# Designing a minibinder against an alphaproteobacterial host attachment protein

A loop histidine, flanked by small nonpolar residues and charged side chains, marks this site on the host attachment protein from Alphaproteobacteria. The starting binder, a 94-residue miniprotein, meets it with helices 1 and 3. All structures and binding outcomes here are computed, and none is measured.

Target: MKPIRTLVVVAGEESARFFLNEGVGKGLRALCDLSARQFSDAKVDYSDRPGRQTGGPGGTARHGFDPHDSVDEQERARFARRVTEALDQEWAEARPDRLVVAAPAKMLGLLRGLIRGAPAAALHADLAKDLVNVPVHDLPGHFADVLPL

Starting binder: SEAVEEYKREYEEAFRKRYENDLQEYVELLEENGVSEEDIEEAARRMEAVFEELLRELEEDEEPEDEDEVLELYQSLNRKLVKKMMAIVKEYLQ

Computed backbone of the complex, before any changes:
Amino acid sequence: MKPIRTLVVVAGEESARFFLNEGVGKGLRALCDLSARQFSDAKVDYSDRPGRQTGGPGGTARHGFDPHDSVDEQERARFARRVTEALDQEWAEARPDRLVVAAPAKMLGLLRGLIRGAPAAALHADLAKDLVNVPVHDLPGHFADVLPL
Amino acid sequence: SEAVEEYKREYEEAFRKRYENDLQEYVELLEENGVSEEDIEEAARRMEAVFEELLRELEEDEEPEDEDEVLELYQSLNRKLVKKMMAIVKEYLQ
């Protein structure tokens, strides 16, 4: 019988970890990680002026971001997009049957709005938990209510 | 519209395959844990009843108007299915 394969995504505010479960009791095999390096790149985009056209408070003077959102909210939104891009890539490469996502509530809300297509149709469960720093051997216990890892 | 109907067919097919795959996996899990054949059959009947109830709820819901509403509808059903099926499995894994 062919085991059911699950892509497991654990995202925090500044990092995300991607795993594959190859069947009941097989635990999690690491695929890739994302880090806060993209956060540092976003600060470069914030740097002092693309073309110096600011004479006062501009509603959208900063590239790609609403200047009325907090920096933290803008950074969360940008990181959520990068997590979703990596998810789509890992989904295409690993070709799993199911998707499970764990993230803090605000990040999870953003991810729910960004995940589309086949991964969205295969979403098995999502958990409003920040598990990014949990050692891999302890992760299965956190999913016990939704998935027999 | 025809596009919405196509998305409904795709998501419904995925929901049914989800149920079939999950049922197979949970039956195997119960077998590996030494649960009796009689209790496995009872658990399977209960999980099928959950699936059928959720399909009836789907028929009673308002028709979705776009792809996003279709997606949200089926994701909601899937969350209920997963929660209820796992609760049943846990009763037998004491």
């Amino acid at each position: 019988m062919k085991p059911i394969r699950t892509l497991v995504v654990v995202a925090g505010e500044e990092s995300a970890r991607f795993f594959l479960n190859e069947g009941v009791g097989k635990g999690l095999r690491a695929l890739c990680d994302l880090s806060a390096r993209q956060f540092s790149d976003a600060k470069v985009d914030y740097s002092d002026r693309p073309g110096r056209q600011t004479g006062g408070p501009g509603g959208t003077a900063r590239h790609g971001f609403d200047p009325h959102d907090s920096v933290d909210e803008q950074e969360r939104a940008r990181f959520a997009r990068r997590v979703t891009e990596a998810l789509d890539q890992e989904w295409a490469e690993a070709r799993p049957d199911r998707l499970v996502v764990a993230a803090p509530a605000k990040m999870l809300g953003l991810l729910r709005g960004l995940i589309r297509g086949a991964p969205a149709a295969a979403l098995h469960a999502d958990l409003a938990k920040d598990l990014v720093n949990v050692p891999v051997h302890d992760l299965p216990g956190h999913f016990a209510d939704v998935l027999p890892l | 519209s025809e596009a919405v109907e196509e998305y409904k067919r795709e998501y419904e097919e995925a929901f049914r395959k989800r149920y079939e795959n999950d049922l197979q996996e949970y039956v195997e899990l119960l077998e590996e844990n030494g649960v009796s054949e009689e209790d496995i059959e009872e658990a399977a009947r209960r999980m099928e009843a959950v699936f059928e109830e959720l399909l009836r709820e789907l028929e009673e819901d308002e028709e979705p108007e776009d792809e996003d509403e279709v997606l949200e509808l089926y994701q909601s059903l899937n969350r209920k299915l997963v929660k209820k099926m796992m609760a049943i499995v846990k009763e037998y894994l004491q």

Each candidate makes one binder mutation in the working design, the best so far, and is compared with it.

## K90->E

With K90->E, computed binding goes down sharply. K90, on helix 3, forms a salt bridge with target D145. The mutant cannot be placed reliably, but setting one carboxylate against another is a likely source of repulsion.

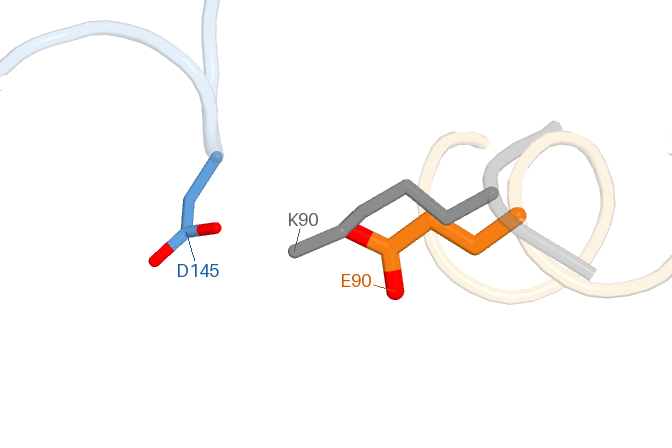
K90->E near target D145, with the old side chain gray, the new one orange and target residues blue. These views use one predicted model apiece and draw its polar contacts as dashes; the text follows the consensus of the predictions, so the two can differ.

## R79->Y

R79->Y is predicted to weaken binding. R79, on helix 3, lies close to target R112, so removing its positive charge might seem helpful. The tyrosine version has no dependable pose, however, leaving the loss unexplained.

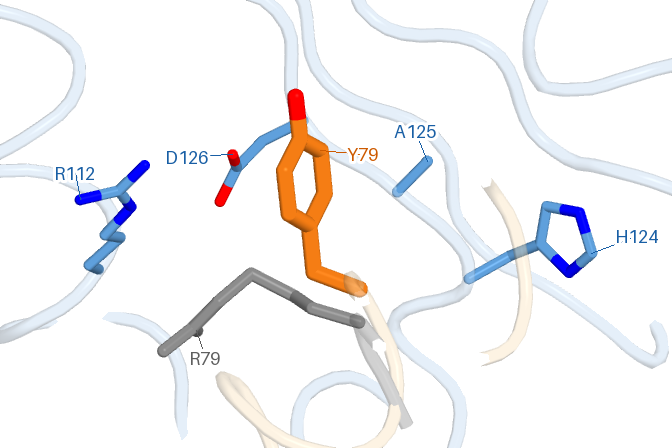
R79->Y with target R112, H124, A125 and D126.

## Q75->N

The calculation disfavors Q75->N. From helix 3, glutamine only grazes target A120 and L123. Asparagine keeps the amide on a shorter chain and may lack the reach, though its complex is too uncertain to tell.

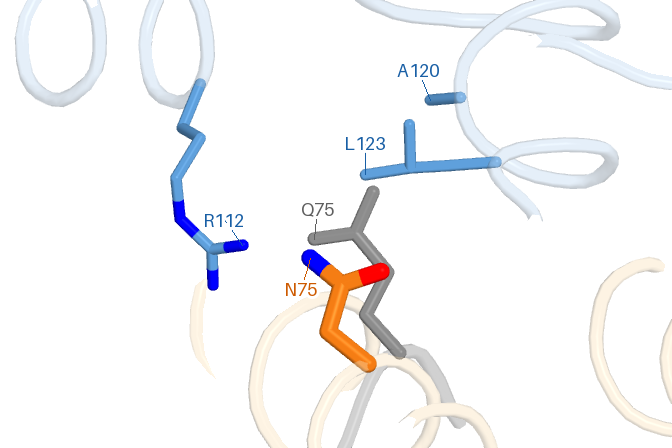
Q75->N with target R112, A120 and L123.

## K90->I

K90->I leaves predicted binding about the same, and is not kept. Isoleucine gives up the salt bridge to target D145 and finds no lasting partner. Binder M86 picks up target P148, while binder L71 loses target R116. The bridge thus appears dispensable, suggesting that glutamate's problem here is its negative charge.

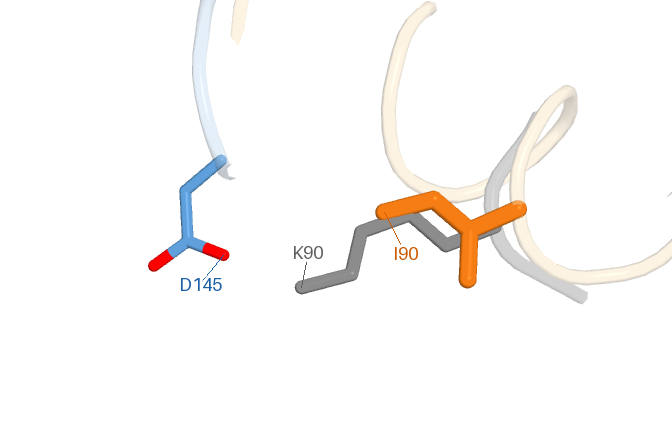
K90->I beside target D145.

## D22->N

Computed binding hardly moves with D22->N, so D22 stays. On helix 1, its salt bridge with target R98 gives way to hydrogen bonds with target R98 and H124, and binder E28 gains contact with target V24. A neutral polar group seems able to stand in for the acid.

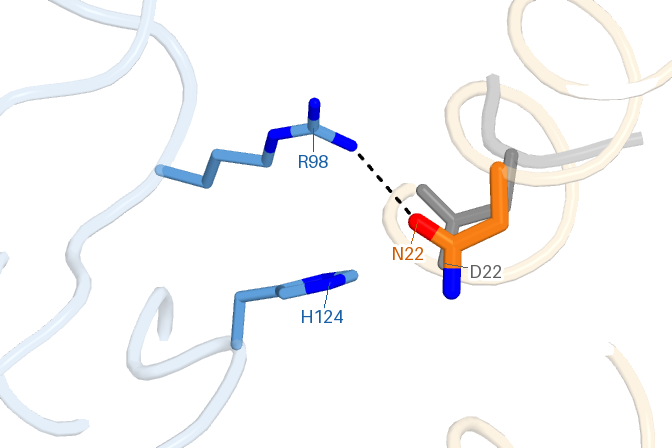
D22->N with target R98 and H124.

## M86->V

M86->V is expected to reduce affinity. Both side chains rest against target D145 and V146 from helix 3, so a change of partners is not the cause. Long, flexible methionine may fit this loop better than valine, whose branched side chain also suits a helix less well.

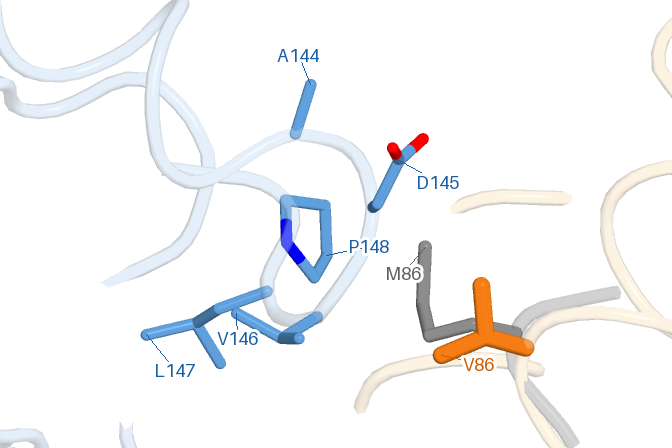
M86->V with target residues A144 through P148.

## E25->D

Predicted binding is stronger with E25->D, which enters the working design. Like glutamate, aspartate on helix 1 lies against target I4 and V24 and pairs with target R98. The gains are next door: binder Q24 now meets target I4 and hydrogen-bonds to the backbone of target K2, and binder Y26 hydrogen-bonds to the backbone of target V146. The shorter acid may let the helix settle closer while keeping its salt bridge.

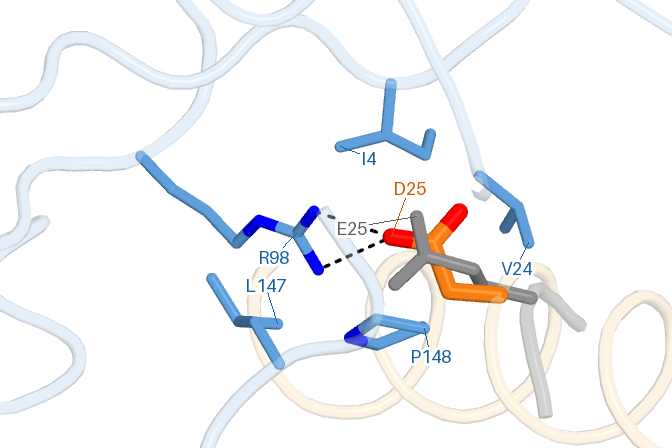
E25->D with target I4, V24, R98, L147 and P148.

## Q24->M

Q24->M is strongly disfavored by the calculation. Q24 leans on target M1 and I4 while hydrogen-bonding to the K2 backbone. Methionine is similar in size but cannot donate a side-chain hydrogen bond, which may be why no convincing pose emerges.

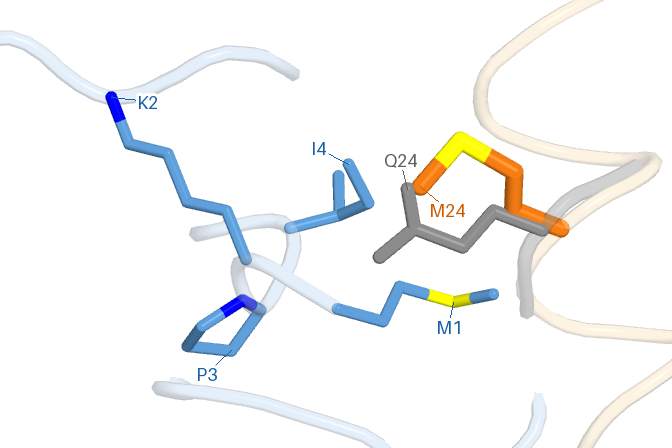
Q24->M with target M1, K2, P3 and I4.

## E32->Q

E32->Q is predicted to strengthen binding and is carried forward. Before and after, this helix 1 residue merely brushes target V24, so contacts do not explain the gain. Removing a charge from an acid-rich helix near a nonpolar residue is one possible benefit.

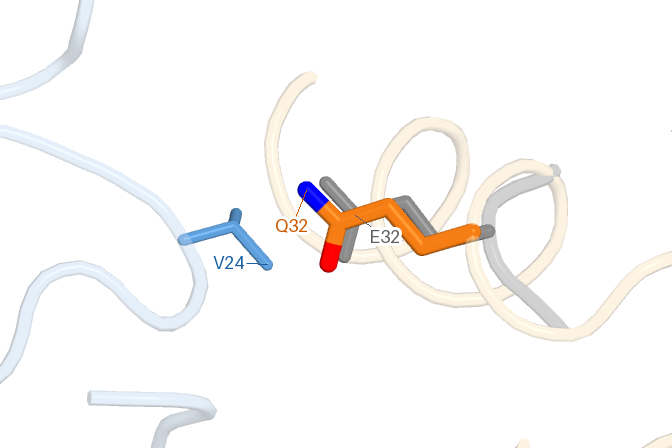
E32->Q beside target V24.

## Q24->R

Q24->R has little effect on expected affinity, and Q24 remains. Arginine preserves the packing on target M1 and I4 and the hydrogen bond to the K2 backbone. Taken with methionine, this suggests that the position needs a long side chain with a hydrogen-bond donor, charged or neutral.

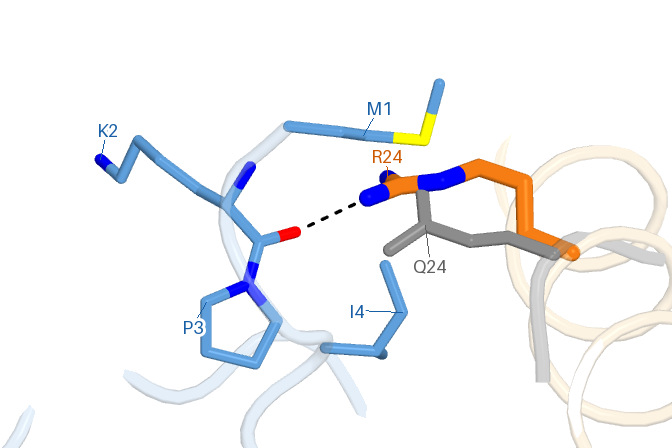
Q24->R with target M1, K2, P3 and I4.

## Y11->K

Predicted binding is much weaker after Y11->K. The tyrosine, early in helix 1, covers target A121. The lysine version has no trustworthy pose, plausibly because a flexible, charged chain is a poor replacement for a broad ring over a methyl group.

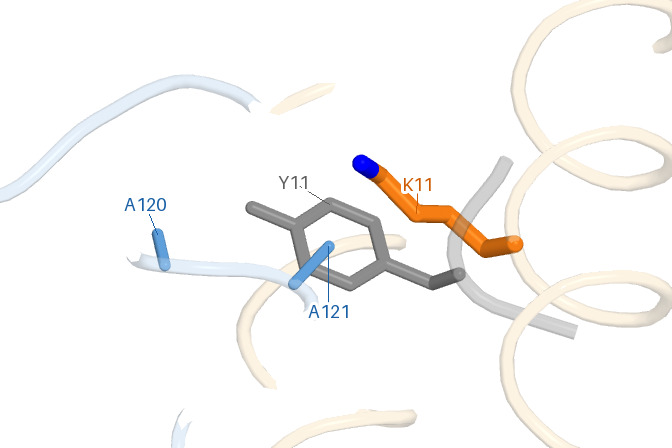
Y11->K with target A120 and A121.

## E67->V

Computed binding goes down with E67->V. E67, on helix 3, has only a glancing contact with target R116, and valine makes no persistent contact. The acid may offer longer-range attraction to that arginine, or support the helix better.

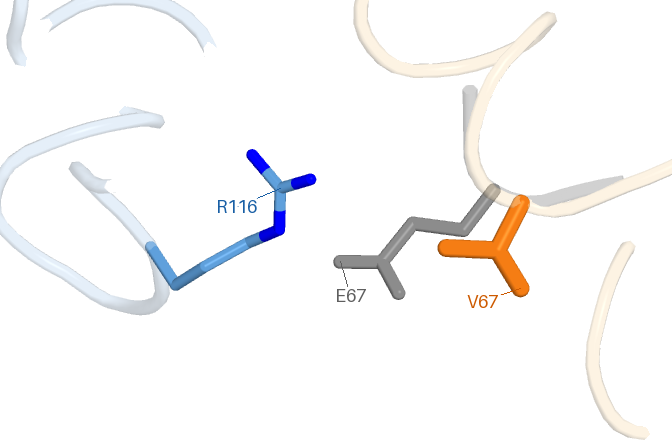
E67->V near target R116.

## L71->G

L71->G is expected to reduce affinity greatly. In the working design, L71 on helix 3 touches target R116 and A120 only lightly, and glycine loses that contact. So little contact hardly accounts for the drop, and glycine may also loosen the helix or leave a packing gap.

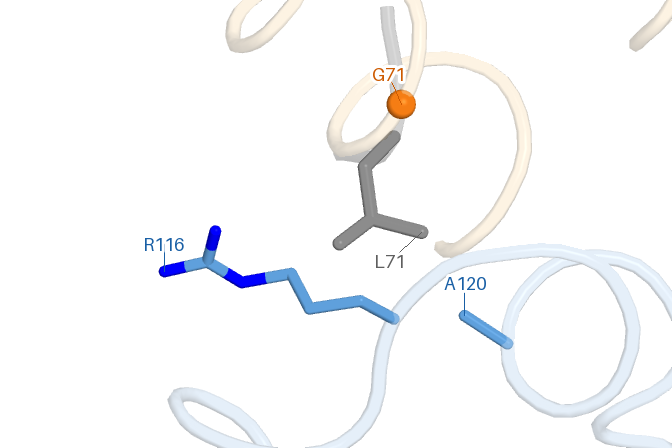
L71->G with target R116 and A120.

## Q75->M

Q75->M is predicted to weaken binding. Methionine turns a faint contact with target L123 into firmer packing, but binder M86 loses its hold on target V146. Since asparagine is also disfavored, this position may need both glutamine's length and its polar tip.

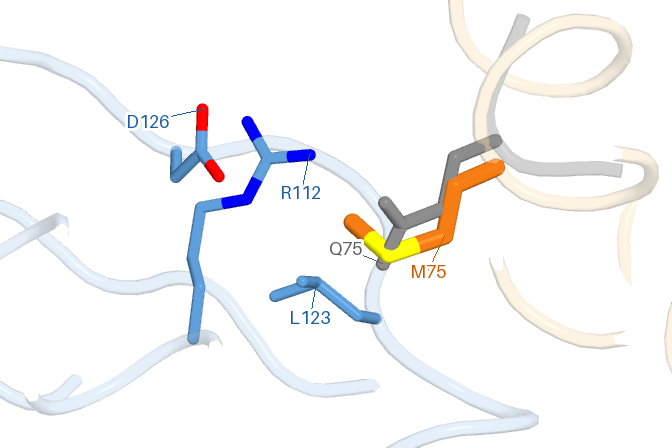
Q75->M with target R112, L123 and D126.

## R18->L

Computed binding goes up markedly with R18->L, and it joins the working design. On helix 1, arginine hydrogen-bonds to the backbone of target A122 and L123 and lies against A122 and H124. Leucine keeps only the packing. Those hydrogen bonds may not repay the cost of partly burying a flexible, charged group, whereas leucine covers the same residues without that cost.

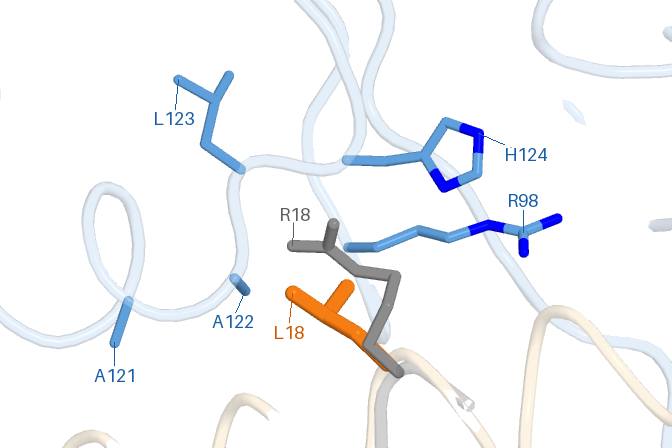
R18->L with target R98, A121, A122, L123 and H124.

## Y74->H

The calculation disfavors Y74->H. Neither residue, on helix 3, keeps contact with the target, but the neighbors change. Binder Q75 trades a hydrogen bond to the target A120 backbone for packing on L123, and binder N78 loses its bond to the target H124 backbone. Tyrosine may help hold this stretch in position.

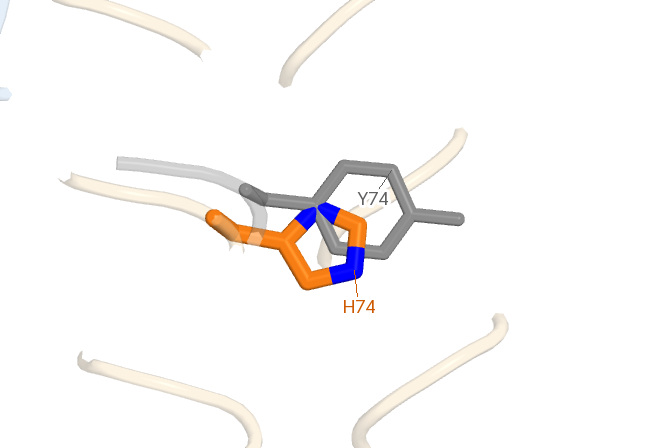
Y74->H, with no target residue near enough to be drawn.

## R16->K

Predicted binding is essentially unchanged by R16->K, which is not adopted. The swap conserves charge at a helix 1 position where neither side chain engages the target.

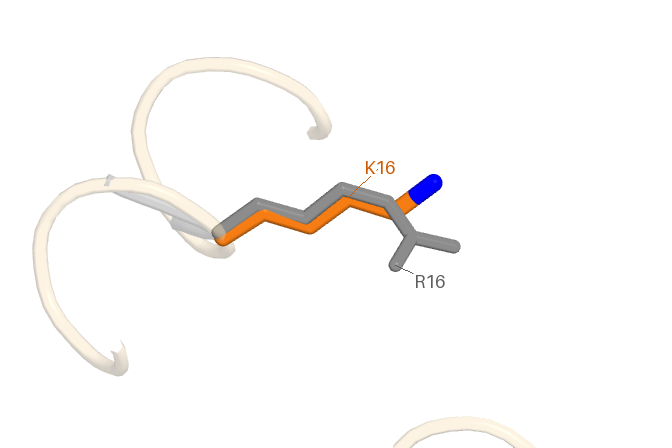
R16->K, with no target residue within drawing range.

## The resulting design

The best design carries E25->D, E32->Q and R18->L. Its predicted binding is far stronger than that of the starting binder, and its interface is modelled with confidence.

Final binder: SEAVEEYKREYEEAFRKLYENDLQDYVELLEQNGVSEEDIEEAARRMEAVFEELLRELEEDEEPEDEDEVLELYQSLNRKLVKKMMAIVKEYLQ

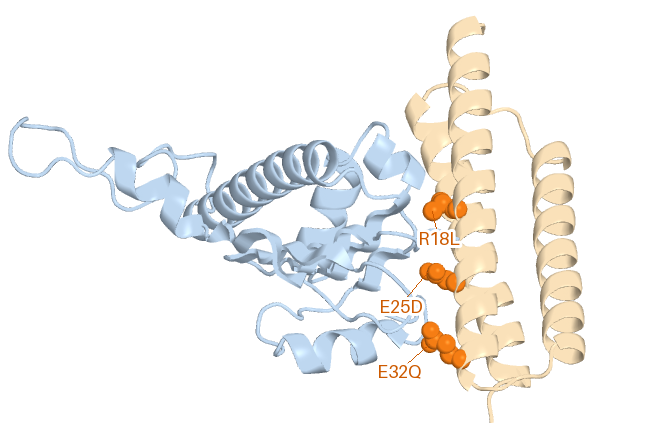
The final complex, with the target pale blue, the binder pale orange and side chains that differ from the start as orange spheres.

## What this target wants from a binder

Along helix 1, the predictions favor tyrosine at 11 over target A121 and nonpolar leucine at 18 against target A122 and H124. Near target R98, they favor the shorter acid at 25 and accept aspartate or asparagine at 22. Position 24 suits a long hydrogen-bond donor that reaches the target K2 backbone, and 32 does better with glutamine than glutamate. Binder Y26 and L29 cover target P148 in the model, though neither is varied.

Along helix 3, the predictions favor keeping E67 and L71 near target R116, Y74 in a supporting role, Q75 by the target A120 backbone, and M86 against target D145. R79 is preferred to tyrosine despite the nearby like charge. Binder D68 pairs with target R116, N78 bonds to the target L123 and H124 backbone, and V82 rests on target H124 and V146, all three untested.

The largest predicted penalties come from an acid at 90 facing target D145, methionine at 24, lysine at 11 and glycine at 71. More contact is not always favored: extra packing at 75 accompanies weaker computed binding, while giving up hydrogen bonds at 18 accompanies the largest predicted gain.